Scientist: The target is a peptidase S24-like protein from Pseudonocardiaceae, possibly just one domain: MSGAREPLVTRVVQLVRERLRDRWRRRPRRVLVRGSSMLPTLRDGDVVVALPGAAVRPGELALVRWPARPGQLSVKRAALAFDDGWFALGDAPAASTDSRTLGPAEALGPVRWRLWPHPARLRAR

The starting design is a 71-residue minibinder: MTKKELIKELKKIKGKESKKAMKELAKKVAKKFPNKKSKKIAEYLVKMADKYSDDELYKIMVYLFKKLLKD

A model of the two together, with the target as the first chain:
Amino acid sequence: MSGAREPLVTRVVQLVRERLRDRWRRRPRRVLVRGSSMLPTLRDGDVVVALPGAAVRPGELALVRWPARPGQLSVKRAALAFDDGWFALGDAPAASTDSRTLGPAEALGPVRWRLWPHPARLRAR
Amino acid sequence: MTKKELIKELKKIKGKESKKAMKELAKKVAKKFPNKKSKKIAEYLVKMADKYSDDELYKIMVYLFKKLLKD
């Protein structure tokens, strides 16, 4: 009795495509910081690195998206995780529009390094 | 503690906000709602209180307590 089998080459190509797509999604992304909401941690004009798809830990900086602003990405501190998303804040609350008014944020990936103008590791708080 | 009791406590400290009063309220809420969410919120408020002005901390506390009451 013989059954139909998918050719091995086709399966290998599909697995390779899936792995390349996953690596592509997780590629470090450079992000230009605008505004003063993350002072003193980040300044307007800082260039940072986000890691899309990587898990965000409480207290880390993260690239976030808000349901209320679906085309806009922000760098905020991901303070607390809840079932419906993150409570995310700017480090300068008086200069920040964040979860206090926009509600839960989707965290797209952590922001762990500033590259420019002064390279530094960005720590969780 | 009930939703109405928590709202009453928040109204009591509005306009008289201090780090001490807000930390004490957060600890009280964690005792009266003994679950992971309330403990997480209380720990955050106690830990981070000194990083915010009194007015800023009050607004954060109000937001987080509303999250607690939605469940």

Where do they meet?

Colleague: Binder helices 3 and 4 lie across target strands carrying the hydrophobic Ala79, Leu80, Phe82, Phe87 and Leu89. Nearby target loops supply Pro93 and the charged Asp83, Asp84, Arg100 and Arg125. Every structure and effect on binding here is a computed estimate, not a measurement.

Scientist: What does the binder substitution K40R do? Lys40 rests against target Leu80 and hydrogen-bonds to the Ala81 backbone.

Colleague: It scores below the starting design. Arginine only grazes Leu80, the hydrogen bond disappears, and binder Tyr44 loses target Phe87. The broader guanidinium group may fit this spot less well.

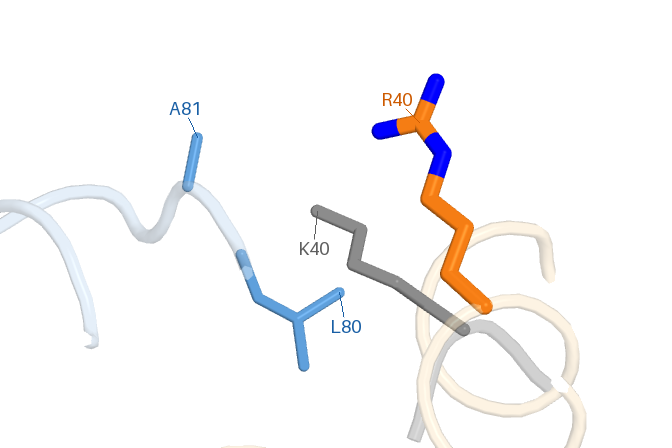
K40R beside target Leu80 and Ala81, with the old side chain gray, the new one orange and target residues blue. In every panel, a dashed line is a polar contact in that particular model; the description keeps to bonds found in a majority of the models.

Scientist: And K37W+K51R? Binder Lys37 touches target Phe82, while Lys51 lies against the similarly charged target Arg125.

Colleague: This candidate is predicted to be beneficial and becomes the current lead. Trp37 covers both Phe82 and Asp83, and binder Lys36 gains a salt bridge to Asp83. Arg51 still faces Arg125. The broad indole ring is a plausible cause, but neither substitution is tested alone.

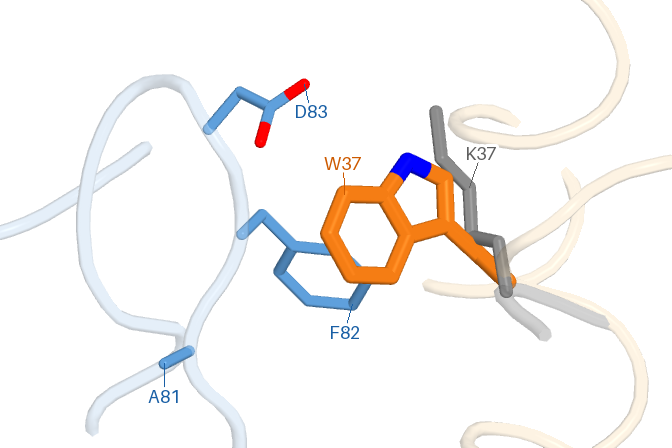
K37W with target Ala81, Phe82 and Asp83.

Scientist: What about Y52F+Y63K on that lead? Binder Tyr52 contacts target Leu89 and Pro93, and Tyr63 contacts target Phe87, Ser99 and Arg100.

Colleague: The calculation strongly disfavors it and finds no reliable placement for the binder. Losing the hydroxyl at 52, the ring at 63, or both could be responsible.

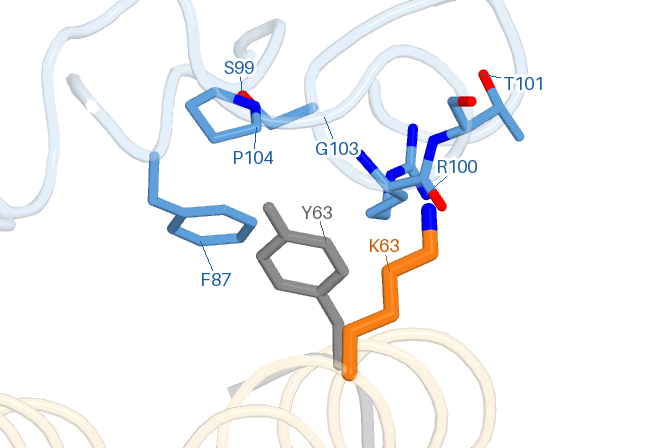
Y63K overlaid on the earlier pose, with target Phe87, Ser99, Arg100, Thr101, Gly103 and Pro104.

Scientist: How does Y52R+E56P fare? Both original binder residues touch target Pro93, and Tyr52 also reaches Leu89.

Colleague: It comes out far behind the lead, with no dependable docking. Arginine may suit that nonpolar patch poorly, and proline could disturb helix 4.

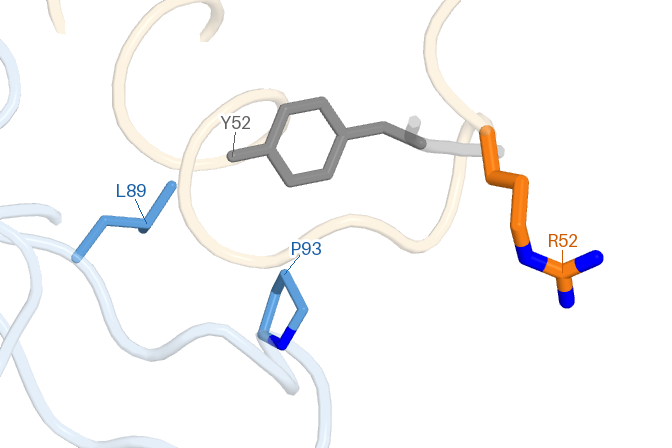
Y52R overlaid on the earlier pose, with target Leu89 and Pro93.

Scientist: And Y52D alone, replacing that same ring against target Leu89 and Pro93?

Colleague: It is predicted to be highly deleterious, leaving the binding arrangement uncertain. A short, charged aspartate probably cannot replace the ring's nonpolar packing.

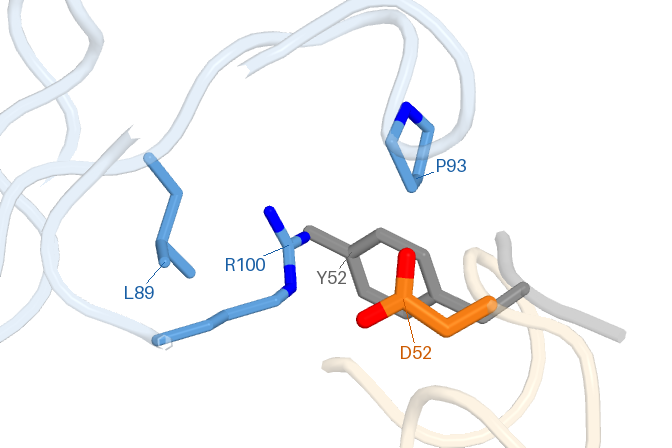
Y52D with target Leu89, Pro93 and Arg100.

Scientist: What of K40L+I60W? Binder Lys40 meets target Leu80 and the Ala81 backbone, and Ile60 sits on target Phe87.

Colleague: That scores far below the lead, without a trustworthy pose. Leucine's side chain cannot hydrogen-bond, and tryptophan may crowd the interface, but their effects cannot be separated.

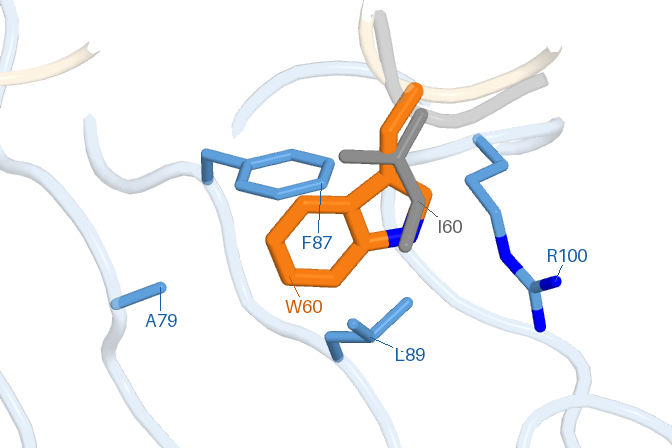
I60W overlaid on the earlier pose, with target Ala79, Phe87, Leu89 and Arg100.

Scientist: Consider W37L+M48W. Binder Trp37 covers target Phe82 and Asp83, while Met48 only brushes target Arg125.

Colleague: The calculation strongly disfavors it. Leu37 keeps Phe82, Trp48 lies against Arg125, and binder Tyr44 and Ile60 reach target Leu89 and Arg100, respectively. However, the binder loses the Lys36 salt bridge, the Lys40 hydrogen bond and Ile41's contact with Phe82. Those losses seem to outweigh the added packing.

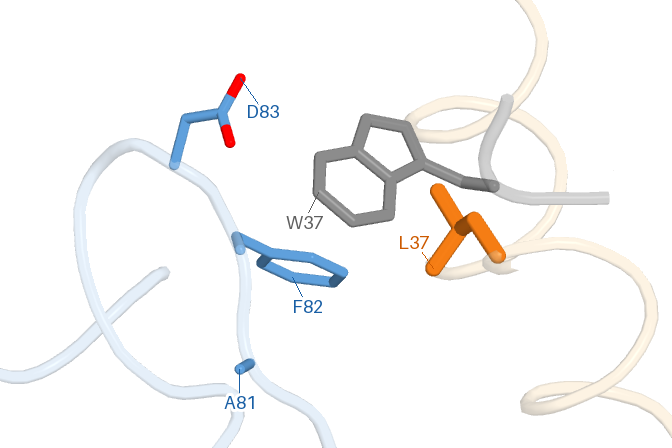
W37L with target Ala81, Phe82 and Asp83.

Scientist: What happens with Y63D, where the binder's tyrosine meets target Phe87, Ser99 and Arg100?

Colleague: It falls far behind in the prediction, and no convincing complex emerges. Any attraction between aspartate and Arg100 apparently fails to make up for the missing aromatic surface.

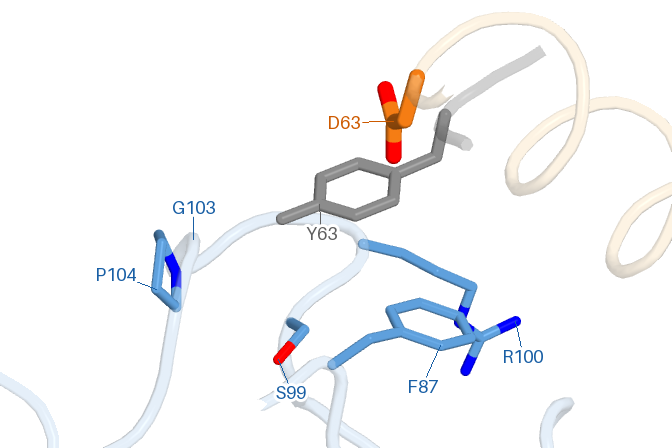
Y63D overlaid on the earlier pose, with target Phe87, Ser99, Arg100, Gly103 and Pro104.

Scientist: And K36N+R51Y? Binder Lys36 pairs with target Asp83, and Arg51 lies against target Arg125.

Colleague: This candidate is predicted to be strongly deleterious. Tyr51 and binder Met48 both contact Arg125, but Asn36 has no stable partner, and binder Lys40 lets go of target Leu80 and Ala81. Relieving the charge repulsion apparently does not compensate.

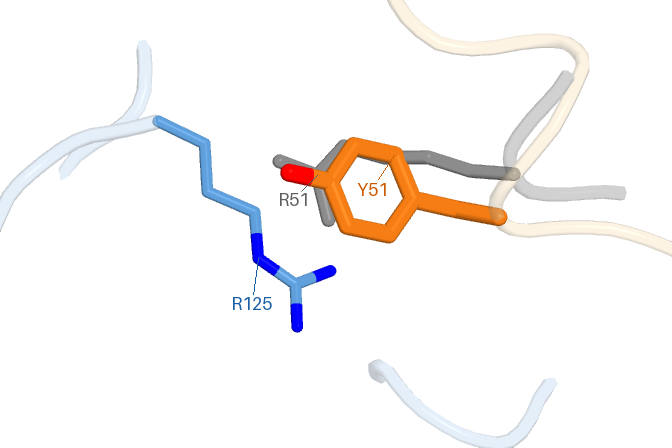
R51Y with target Arg125.

Scientist: What about K59E? Binder Lys59, in helix 4, has no consistent contact with the target.

Colleague: It comes out ahead in the prediction and joins K37W+K51R in the current lead. Glu59 forms a salt bridge with target Arg100, and binder Met48 settles against target Arg125. Reversing the charge probably helps by giving Arg100 a complementary partner.

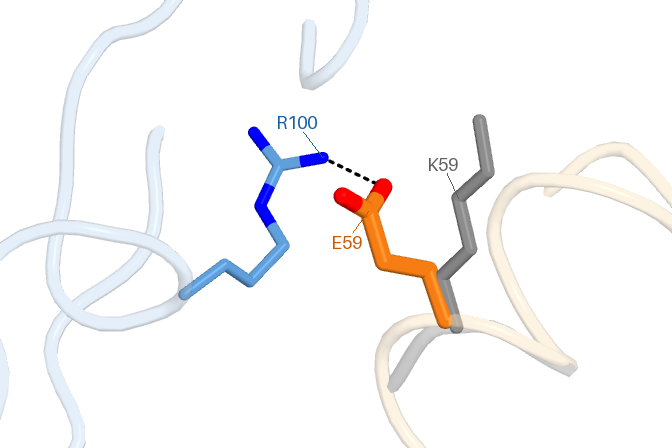
K59E with target Arg100.

Scientist: How does M48Q+L64F compare? Binder Met48 touches target Arg125, and Leu64 nestles among target Leu80, Phe82 and Phe87.

Colleague: It scores below the new lead. Phe64 keeps the same partners, but Gln48 scarcely reaches Arg125. Binder Lys40 loses Leu80 and Ala81, and binder Tyr44 loses Phe87. The larger ring may displace its neighbors, though the glutamine could also contribute.

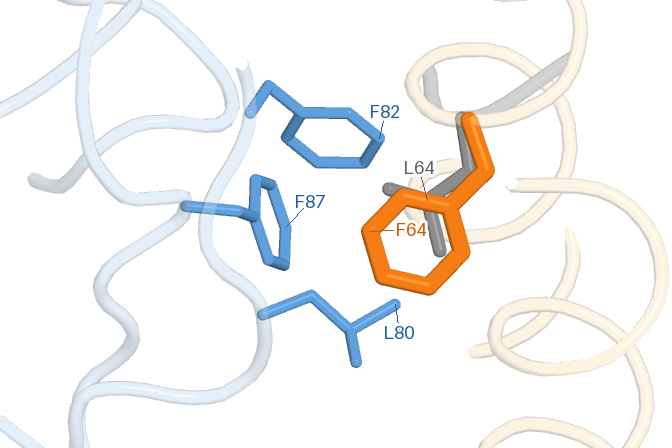
L64F with target Leu80, Phe82 and Phe87.

Scientist: And I41R, in helix 3, where the binder's isoleucine leans on target Phe82?

Colleague: It is heavily disfavored by the calculation, and the binder shifts. Arg41 touches target Leu80 and hydrogen-bonds to the Ala81 backbone. Binder Tyr44 meets target Pro58, while Arg51 and Tyr52 bond to the target backbone at Arg125 and Ala79. Binder Lys36 and Trp37 lose Asp83, and Lys40 loses Leu80. A long, charged side chain probably cannot occupy the isoleucine's hydrophobic seat, so the new bonds reflect a rearranged interface.

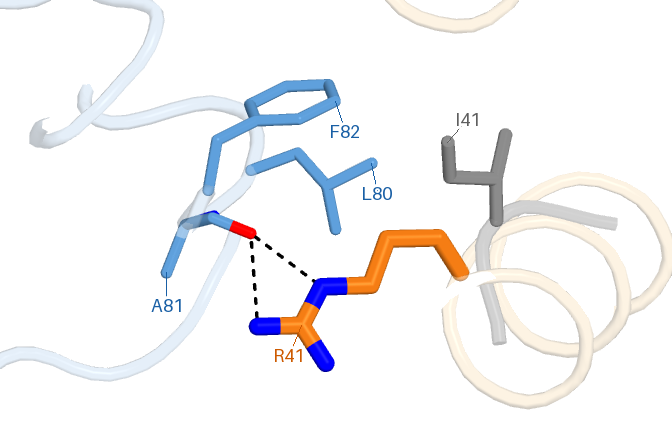
I41R with target Leu80, Ala81 and Phe82, the earlier binder overlaid on the candidate's pose.

Scientist: What does E59Y do? Binder Glu59 pairs with target Arg100.

Colleague: It scores far below the lead, and the binder cannot be placed reliably. Losing the salt bridge probably contributes, but the earlier lysine docks without it, so the contacts don't explain the size of the drop.

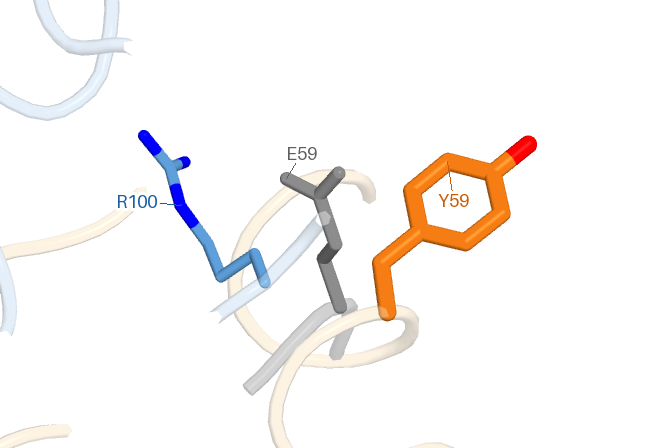
E59Y with target Arg100.

Scientist: Consider W37Q+E56L. Binder Trp37 lies over target Phe82 and Asp83, and Glu56 touches target Pro93.

Colleague: The pair comes out behind in the prediction. Gln37 keeps Phe82 and hydrogen-bonds to the target's Ala81 backbone, while Leu56 keeps Pro93 and adds target Arg100. However, binder Lys36 loses its salt bridge, and Lys40 loses Leu80 and Ala81. That bridge vanishes in both candidates that replace Trp37, suggesting the ring helps support it.

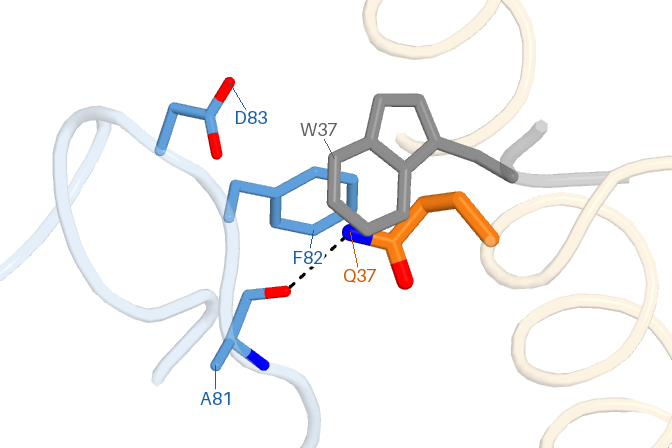
W37Q with target Ala81, Phe82 and Asp83.

Scientist: And Y44L? Binder Tyr44 spans target Ala79, Leu80 and Phe87.

Colleague: It is predicted to be deleterious. Leucine keeps Ala79 and Leu80 but seems too short to reach Phe87. Binder Trp37 trades target Asp83 for Ala81, Lys40 loses its hydrogen bond, and Met48 leaves target Arg125.

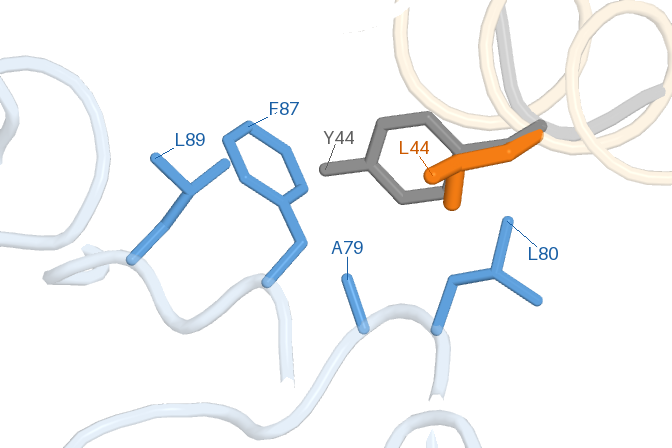
Y44L with target Ala79, Leu80, Phe87 and Leu89.

Scientist: What about E59R, replacing the binder glutamate that bridges to target Arg100?

Colleague: The calculation disfavors it. Arg59 finds no lasting partner, binder Tyr63 loses Arg100, and Met48 loses target Arg125. With lysine, tyrosine and arginine all behind glutamate, this position likely prefers a negative charge.

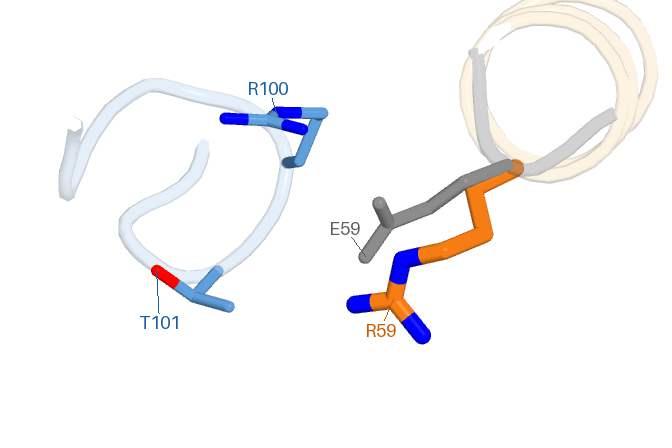
E59R with target Arg100 and Thr101.

Scientist: Which design is best overall?

Colleague: The one carrying K37W+K51R+K59E, which scores far above the start and has a confidently predicted interface: MTKKELIKELKKIKGKESKKAMKELAKKVAKKFPNKWSKKIAEYLVKMADRYSDDELYEIMVYLFKKLLKD

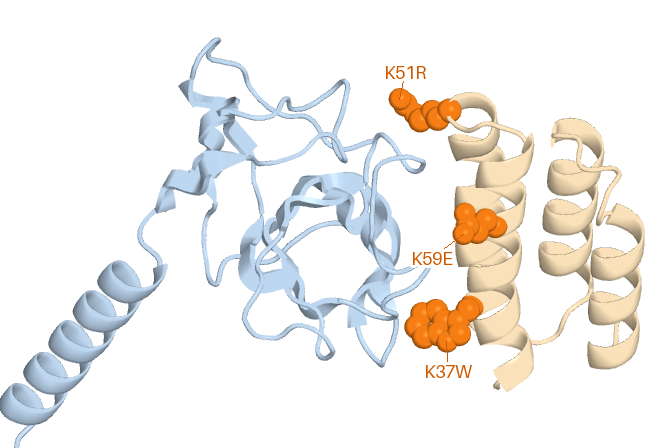
The final complex, with the target pale blue, the binder pale orange and side chains that differ from the start as orange spheres.

Scientist: So what does this target want from a binder?

Colleague: The predictions favor a closely fitted hydrophobic center, with binder Ile41, Tyr44, Ile60 and Leu64 covering target Leu80, Phe82, Phe87 and Leu89. They favor tyrosines at binder positions 52 and 63, against target Pro93 and Phe87, and probably a broad ring at 37, over Phe82 and Asp83.

Around that center they favor complementary charges. Binder Glu59 opposite target Arg100 has the clearest support. Binder Lys36 and Lys67 pair with target Asp83 and Asp84, though neither is tested alone, and Lys40 reaches the target's Ala81 backbone where arginine does not.

They argue against arginine at binder position 41, aspartate at 52 or 63, shortening Tyr44 to leucine, and positive charge at 59. Extra bulk at 48, 60 or 64 also looks unpromising, although that evidence comes only from paired substitutions. Candidates that gain contacts while giving up established ones consistently fall behind, so the predictions favor extending the edge of the interface while keeping its center intact.